User: What surface of the target, the outer membrane protein assembly factor BamE, does this 73-residue minibinder cover?

Target: MRRMLALVLLGSLAACAGYRGGGLTPGQATLEQVLATMGPPATQWSDPDGSRRLAYPRGPMGVATFMVDIAPDGRLVRIEDVMVMSTFAKITAGMNTEEVLRVLGPPVAGWTSHYSLRDELVWGWRYCDDWNQLARFFVLFDASRRTVRSTMSLRESQAGYLNDDGGSNWCSR

Starting binder: DDDKDELVEELLEIILEFLKKYKRGELNMTKDELTKLLSSITRKRAAKNKNLSPQTKYDIRFYMRVRIRKFLQ

Advisor: It covers a sheet face bearing the target's Tyr115, Glu120, Phe138 and Met152. The binder's helix 3 lies across it toward the loop around target Tyr161, while helix 1 meets a short target helix, Ser116 to Arg118. Every structure and binding effect here is computed, not measured.

User: Binder Glu9, in helix 1, touches target Leu117 and forms a salt bridge with Arg118. Should I expect Glu9→Asp to leave binding intact, or change it?

Advisor: Change it, for the worse, by prediction. No reliable pose emerges. Aspartate keeps the charge but is a carbon shorter, so reach may matter.

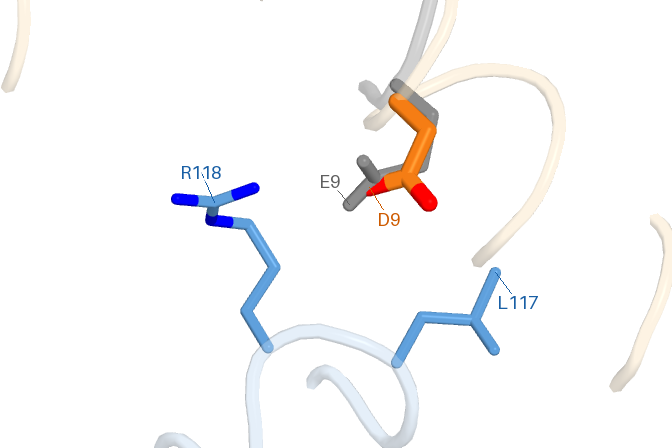
Glu9→Asp near Leu117 and Arg118, with the old side chain gray, the new one orange and target residues blue. Only one of the repeated predictions is pictured each time, with dashes for its possible hydrogen bonds; a bond that most other predictions lack is treated as absent in the text.

User: Binder Asp5, also in helix 1, lies against target Ser116 and Leu117, hydrogen-bonding to the Ser116 backbone. Rate Asp5→Lys: helps, hurts, or neutral?

Advisor: It hurts predicted binding badly, leaving the placement uncertain. A carboxylate can accept a hydrogen bond from a backbone amide; lysine cannot, which probably costs an anchor.

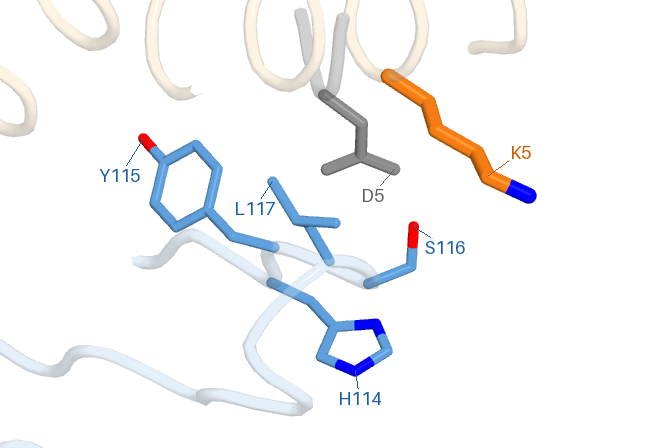
Asp5→Lys beside target residues His114 to Leu117.

User: Back at binder Glu9, beside target Leu117 and Arg118, is Glu9→Arg good or bad for binding?

Advisor: Neither, in the model, so the starting design remains the reference. Arginine loses the salt bridge but still touches Leu117. Given the aspartate result, length seems more important than charge.

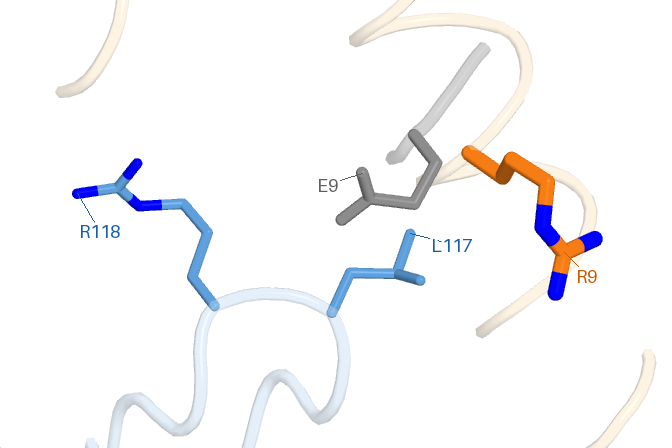
Glu9→Arg with target Leu117 and Arg118.

User: Binder Tyr63, in helix 3, rests on target Tyr115 and Val122 and hydrogen-bonds to Glu120. Should Tyr63→Trp go into the affinity-maturation round?

Advisor: No; it is predicted to undermine binding severely, with no trustworthy pose. Tryptophan is probably too bulky, and it lacks the hydroxyl that suits Glu120.

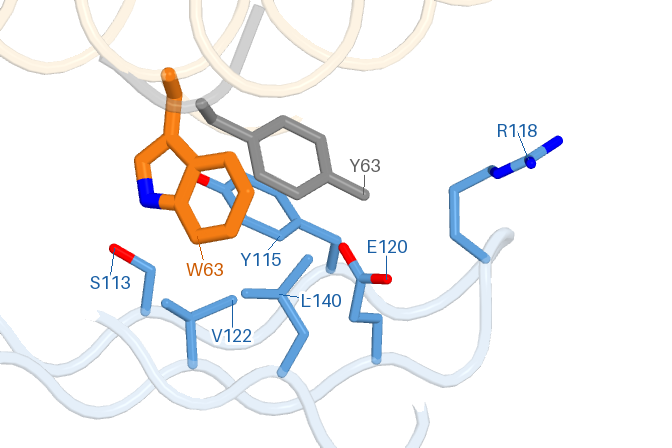
Tyr63→Trp among target Tyr115, Glu120 and Val122.

User: Binder Leu16, in helix 1, has no steady target contact, while Phe62, in helix 3, touches target Arg136, Phe138, Leu154, Ala159 and Tyr161. Does Leu16→Tyr/Phe62→Val hurt binding?

Advisor: No, it helps in the prediction, and this variant becomes the reference. Tyr16 makes no steady contact either, and Val62 keeps only Phe138. The contacts don't explain the gain, and neither change can be credited alone.

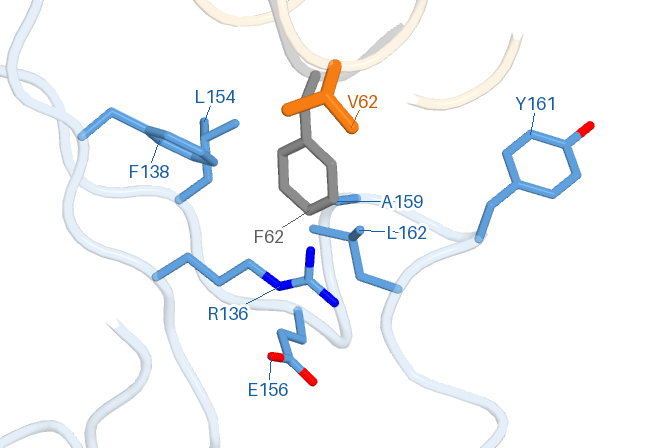
Phe62→Val near target Arg136, Phe138, Leu154 and Tyr161.

User: Binder Lys70, late in helix 3, hydrogen-bonds to target Ser150 and touches Met152, which the binder's terminal Gln73 grazes. Should I expect Lys70→Trp/Gln73→Val to alter binding?

Advisor: Yes, for the worse, as computed. Trp70 touches Ser150 and Met152 without the hydrogen bond, Val73 remains peripheral, and binder Val66 and Arg69 lose target Leu154. The bulky ring may unsettle the helix, though the changes aren't separated.

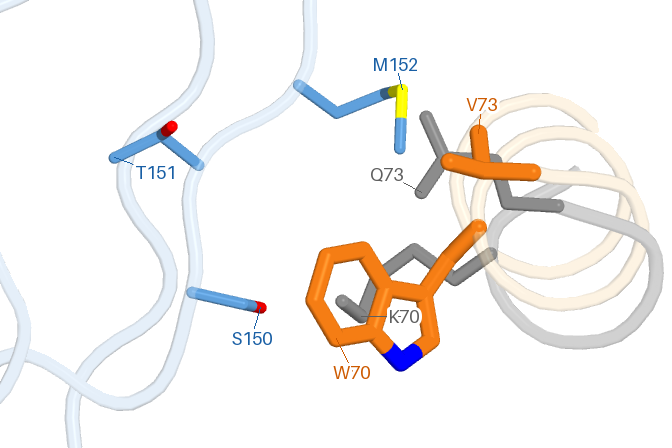
Lys70→Trp/Gln73→Val beside target Ser150, Thr151 and Met152.

User: Binder Glu9 meets target Leu117 and Arg118, and Lys70 meets Ser150 and Met152. How would you rate Glu9→Leu/Lys70→Glu?

Advisor: It hurts modelled binding greatly, and no dependable pose remains. Leucine may lack reach, or glutamate may fail to replace lysine as a hydrogen-bond donor. Either or both could be responsible.

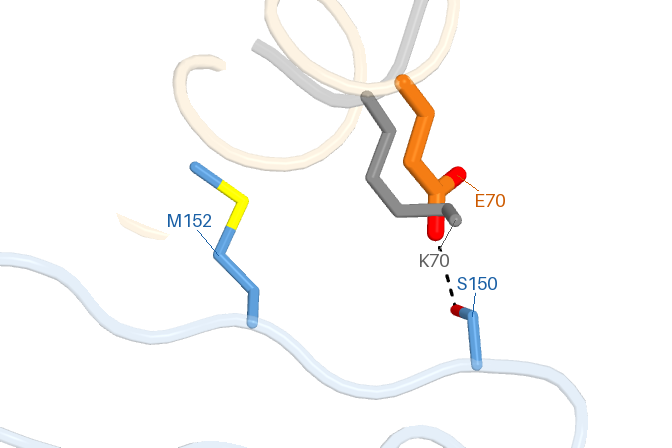
Lys70→Glu with target Ser150 and Met152.

User: Binder Val66, in helix 3, sits against target Phe138, Leu140, Met152 and Leu154. Good or bad for binding: Val66→Ala?

Advisor: Good, by a large predicted margin, and it joins Tyr16 and Val62 in the reference. Alanine keeps all those neighbors except Leu140. Binder Tyr58 and Arg61 gain hydrogen bonds to the backbone of target Gly160 and Ala159, although Glu9 loses its salt bridge. The smaller, helix-friendly residue probably lets helix 3 settle better onto the sheet.

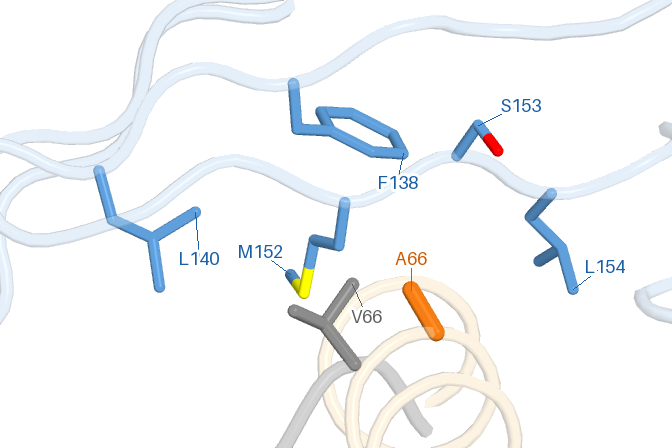
Val66→Ala facing target Phe138, Leu140, Met152 and Leu154.

User: Binder Tyr63 now touches target Tyr115, Val122 and Met152 and hydrogen-bonds to Arg118 and Glu120. Does Tyr63→Asn belong in affinity maturation?

Advisor: No; computed binding falls sharply. Asparagine only brushes Tyr115, Val122 and Met152 and makes neither hydrogen bond. It seems too short to fill the ring's space.

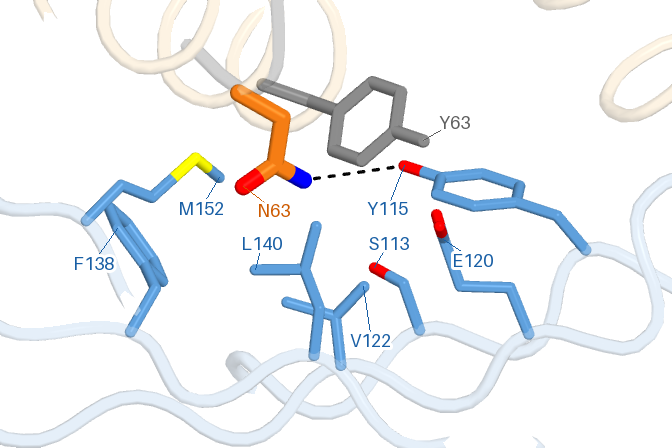
Tyr63→Asn among target Tyr115, Glu120, Val122 and Met152.

User: Does Tyr63→Gln, replacing that same ring with a longer amide, hurt binding?

Advisor: Yes, predicted binding drops, though less than with asparagine. Glutamine hydrogen-bonds to target Tyr115 and touches Phe138, but misses Arg118 and Glu120. Extra length apparently recovers only part of tyrosine's fit.

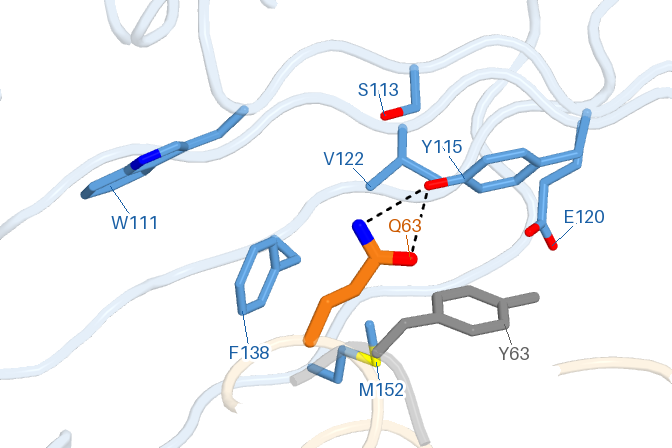
Tyr63→Gln near target Tyr115, Glu120 and Phe138.

User: Binder Tyr58, in helix 3, lies along target Gly160 to Leu162, hydrogen-bonding to the Gly160 backbone. Lys70 now bonds to the Thr151 backbone and touches Met152. Would Tyr58→Phe/Lys70→His leave binding intact?

Advisor: No, it is expected to weaken it. Phe58 retains only Tyr161, and His70 only Met152. Both hydrogen bonds disappear, so this variant alone cannot say which loss matters.

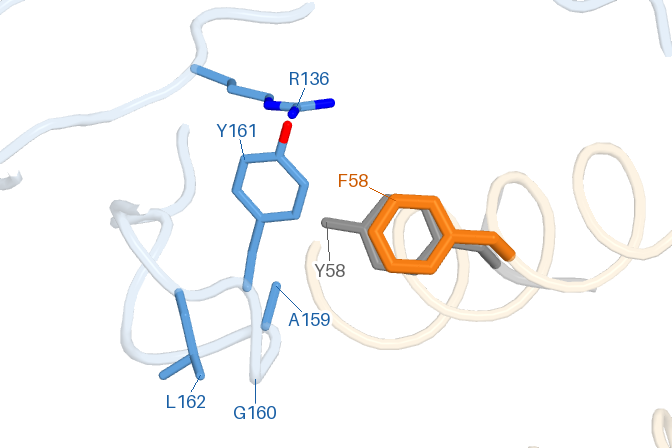
Tyr58→Phe beside target Gly160, Tyr161 and Leu162.

User: Binder Arg65, in helix 3, leans on target Leu154 and Gln158. Rate Arg65→Phe.

Advisor: It hurts, according to the model. Phenylalanine keeps both neighbors and adds Ala159, but binder Tyr58 and Arg61 lose their hydrogen bonds to the target backbone. A rigid ring may displace the helix where flexible arginine adapts.

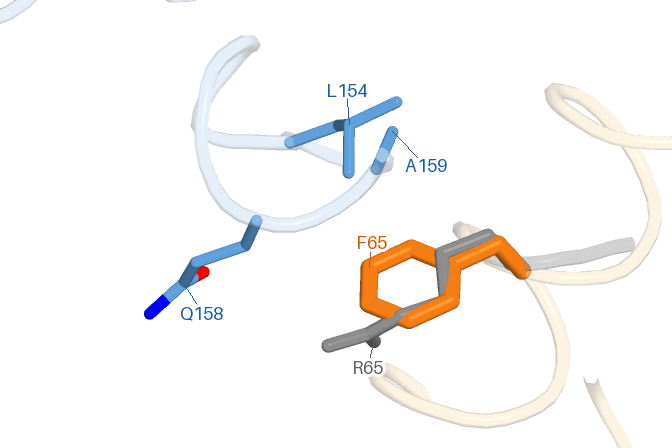
Arg65→Phe against target Leu154, Gln158 and Ala159.

User: Take binder Tyr58 again, with its bond to target Gly160 and contacts through Leu162. Is Tyr58→Phe alone good or bad?

Advisor: Neither; predicted binding is about the same, and the reference keeps tyrosine. Phe58 again touches only Tyr161, so the hydroxyl looks dispensable. That points to Lys70→His as the likelier cause of the earlier pair's decline.

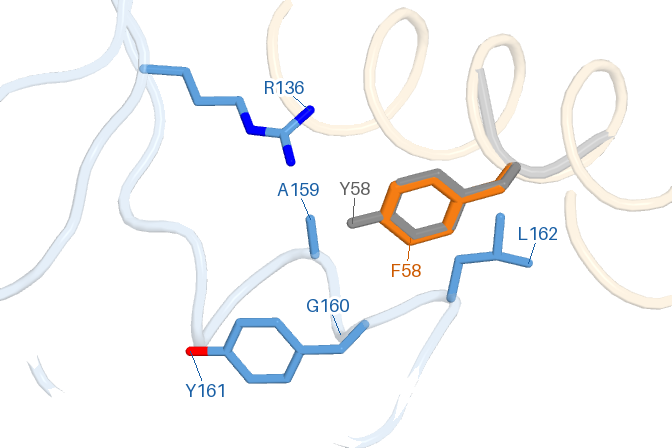
Tyr58→Phe by the target loop from Gly160 to Leu162.

User: Binder Val8, in helix 1, touches target Tyr115. Arg67, in helix 3, forms a salt bridge with Glu120, touches Met152 and sits near the like-charged Arg118. Should Val8→Thr/Arg67→Tyr go into affinity maturation?

Advisor: No; the prediction is weaker binding. Thr8 still touches Tyr115, though binder Lys4 and Asp5 lose it. Tyr67 hydrogen-bonds to Arg118 but forfeits the salt bridge. That forfeit, or added polarity at position 8, may outweigh the relief from repulsion.

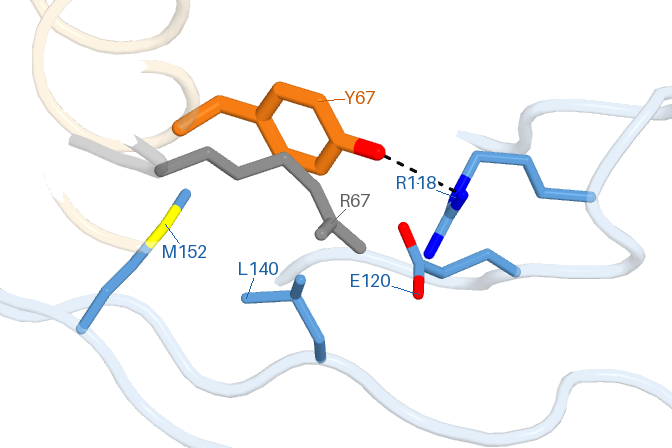
Arg67→Tyr near target Arg118, Glu120 and Met152.

User: Binder Val62 touches only target Phe138. Does Val62→Glu hurt binding?

Advisor: Yes, modelled binding suffers. Glutamate keeps Phe138 and gains a salt bridge with Arg136, but binder Tyr58 loosens from the target loop. A charge beside this nonpolar patch may cost more in shed water than the bridge repays.

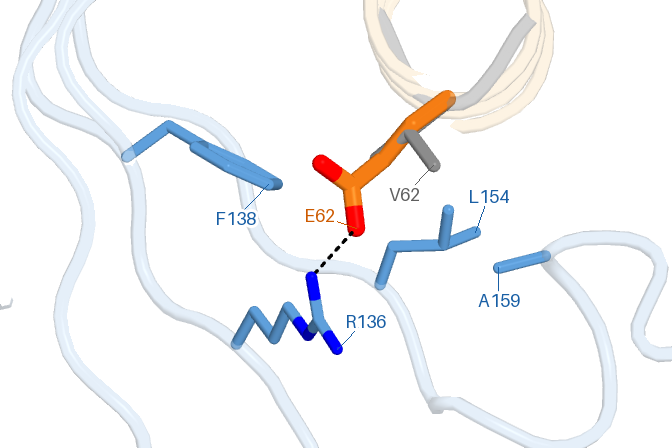
Val62→Glu with target Arg136 and Phe138.

User: Binder Arg69, in helix 3, hydrogen-bonds to the backbone and side chain of target Ser153. Should I expect Arg69→Lys to change binding?

Advisor: Expect it to stay intact; the reference keeps arginine. Lysine bonds to Ser153 in the same ways, so either long, positively charged donor seems adequate.

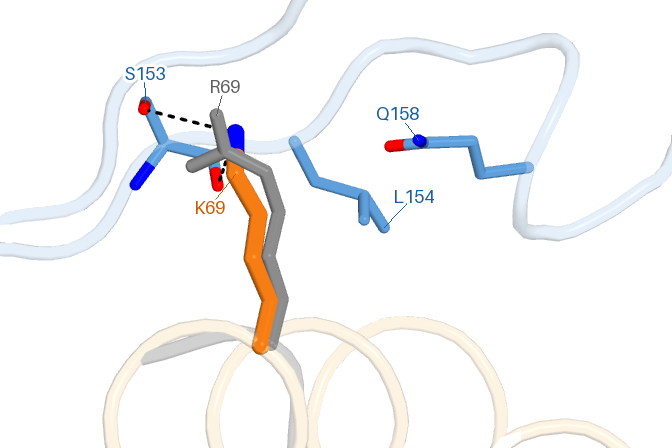
Arg69→Lys beside target Ser153 and Leu154.

User: Binder Lys4, early in helix 1, hydrogen-bonds to the backbone of target His114 and touches Tyr115. Does Lys4→Tyr help, hurt, or do neither?

Advisor: It hurts the computed binding. Tyrosine bonds to Ser113 instead, the pose shifts, and binder Asp5 loses its backbone bond to Ser116, with Glu9 taking over. The ring seems to draw helix 1 into a poorer position.

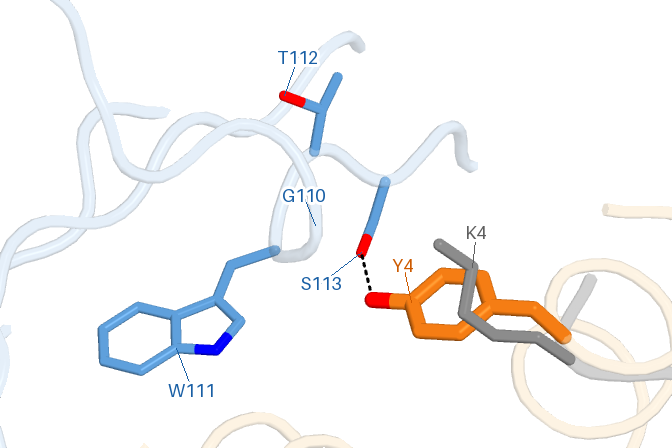
Lys4→Tyr near target Thr112 and Ser113, with the old binder laid onto the new pose.

User: Binder Arg65 touches target Leu154 and Gln158, while Arg67 pairs with Glu120 and touches Met152. Good or bad: Arg65→Ile/Arg67→Tyr?

Advisor: Bad, with a large predicted loss. Ile65 touches Met152, Leu154 and Ala159, while Tyr67 merely skims Arg118. Losing the Glu120 bridge again is a plausible cause, but Arg67→Tyr never appears alone, and isoleucine may contribute.

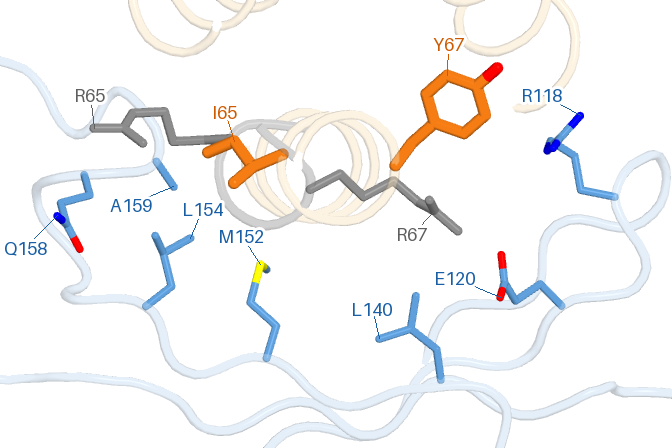
Arg65→Ile/Arg67→Tyr with target Arg118, Glu120, Met152 and Leu154.

User: Which design comes out best overall?

Advisor: The one carrying Leu16→Tyr/Phe62→Val/Val66→Ala. It is predicted to bind far better than the start, with a confidently modelled interface.

Final binder: DDDKDELVEELLEIIYEFLKKYKRGELNMTKDELTKLLSSITRKRAAKNKNLSPQTKYDIRVYMRARIRKFLQ

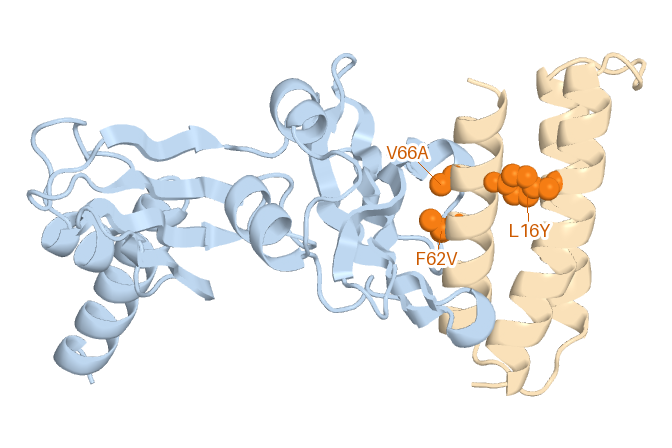
The final complex, with the target pale blue, the binder pale orange and side chains that differ from the start as orange spheres.

User: What does this target want from a binder?

Advisor: The predictions favor small nonpolar side chains over the target's Phe138, Met152 and Leu154: alanine at binder position 66 and, less certainly, valine at 62. They favor tyrosine at 63, filling the space by target Tyr115 and Val122 while bonding to Glu120.

In helix 1, they favor Lys4 and Asp5 bonding to the target backbone at His114 and Ser116, and a long side chain of either charge at 9, reaching Leu117. In helix 3, they favor flexible Arg65 by Leu154 and arginine or lysine at 69 for Ser153, while tyrosine or phenylalanine serves at 58. Arg67, for Glu120, and Lys70, for Thr151, look worth keeping, though that evidence comes from paired changes.

They disfavor lysine at 5, aspartate at 9, glutamate at 62, tryptophan or amides at 63, and rings at 4 or 65. On this surface, a well-seated helix appears to count for more than extra bulk or an added salt bridge.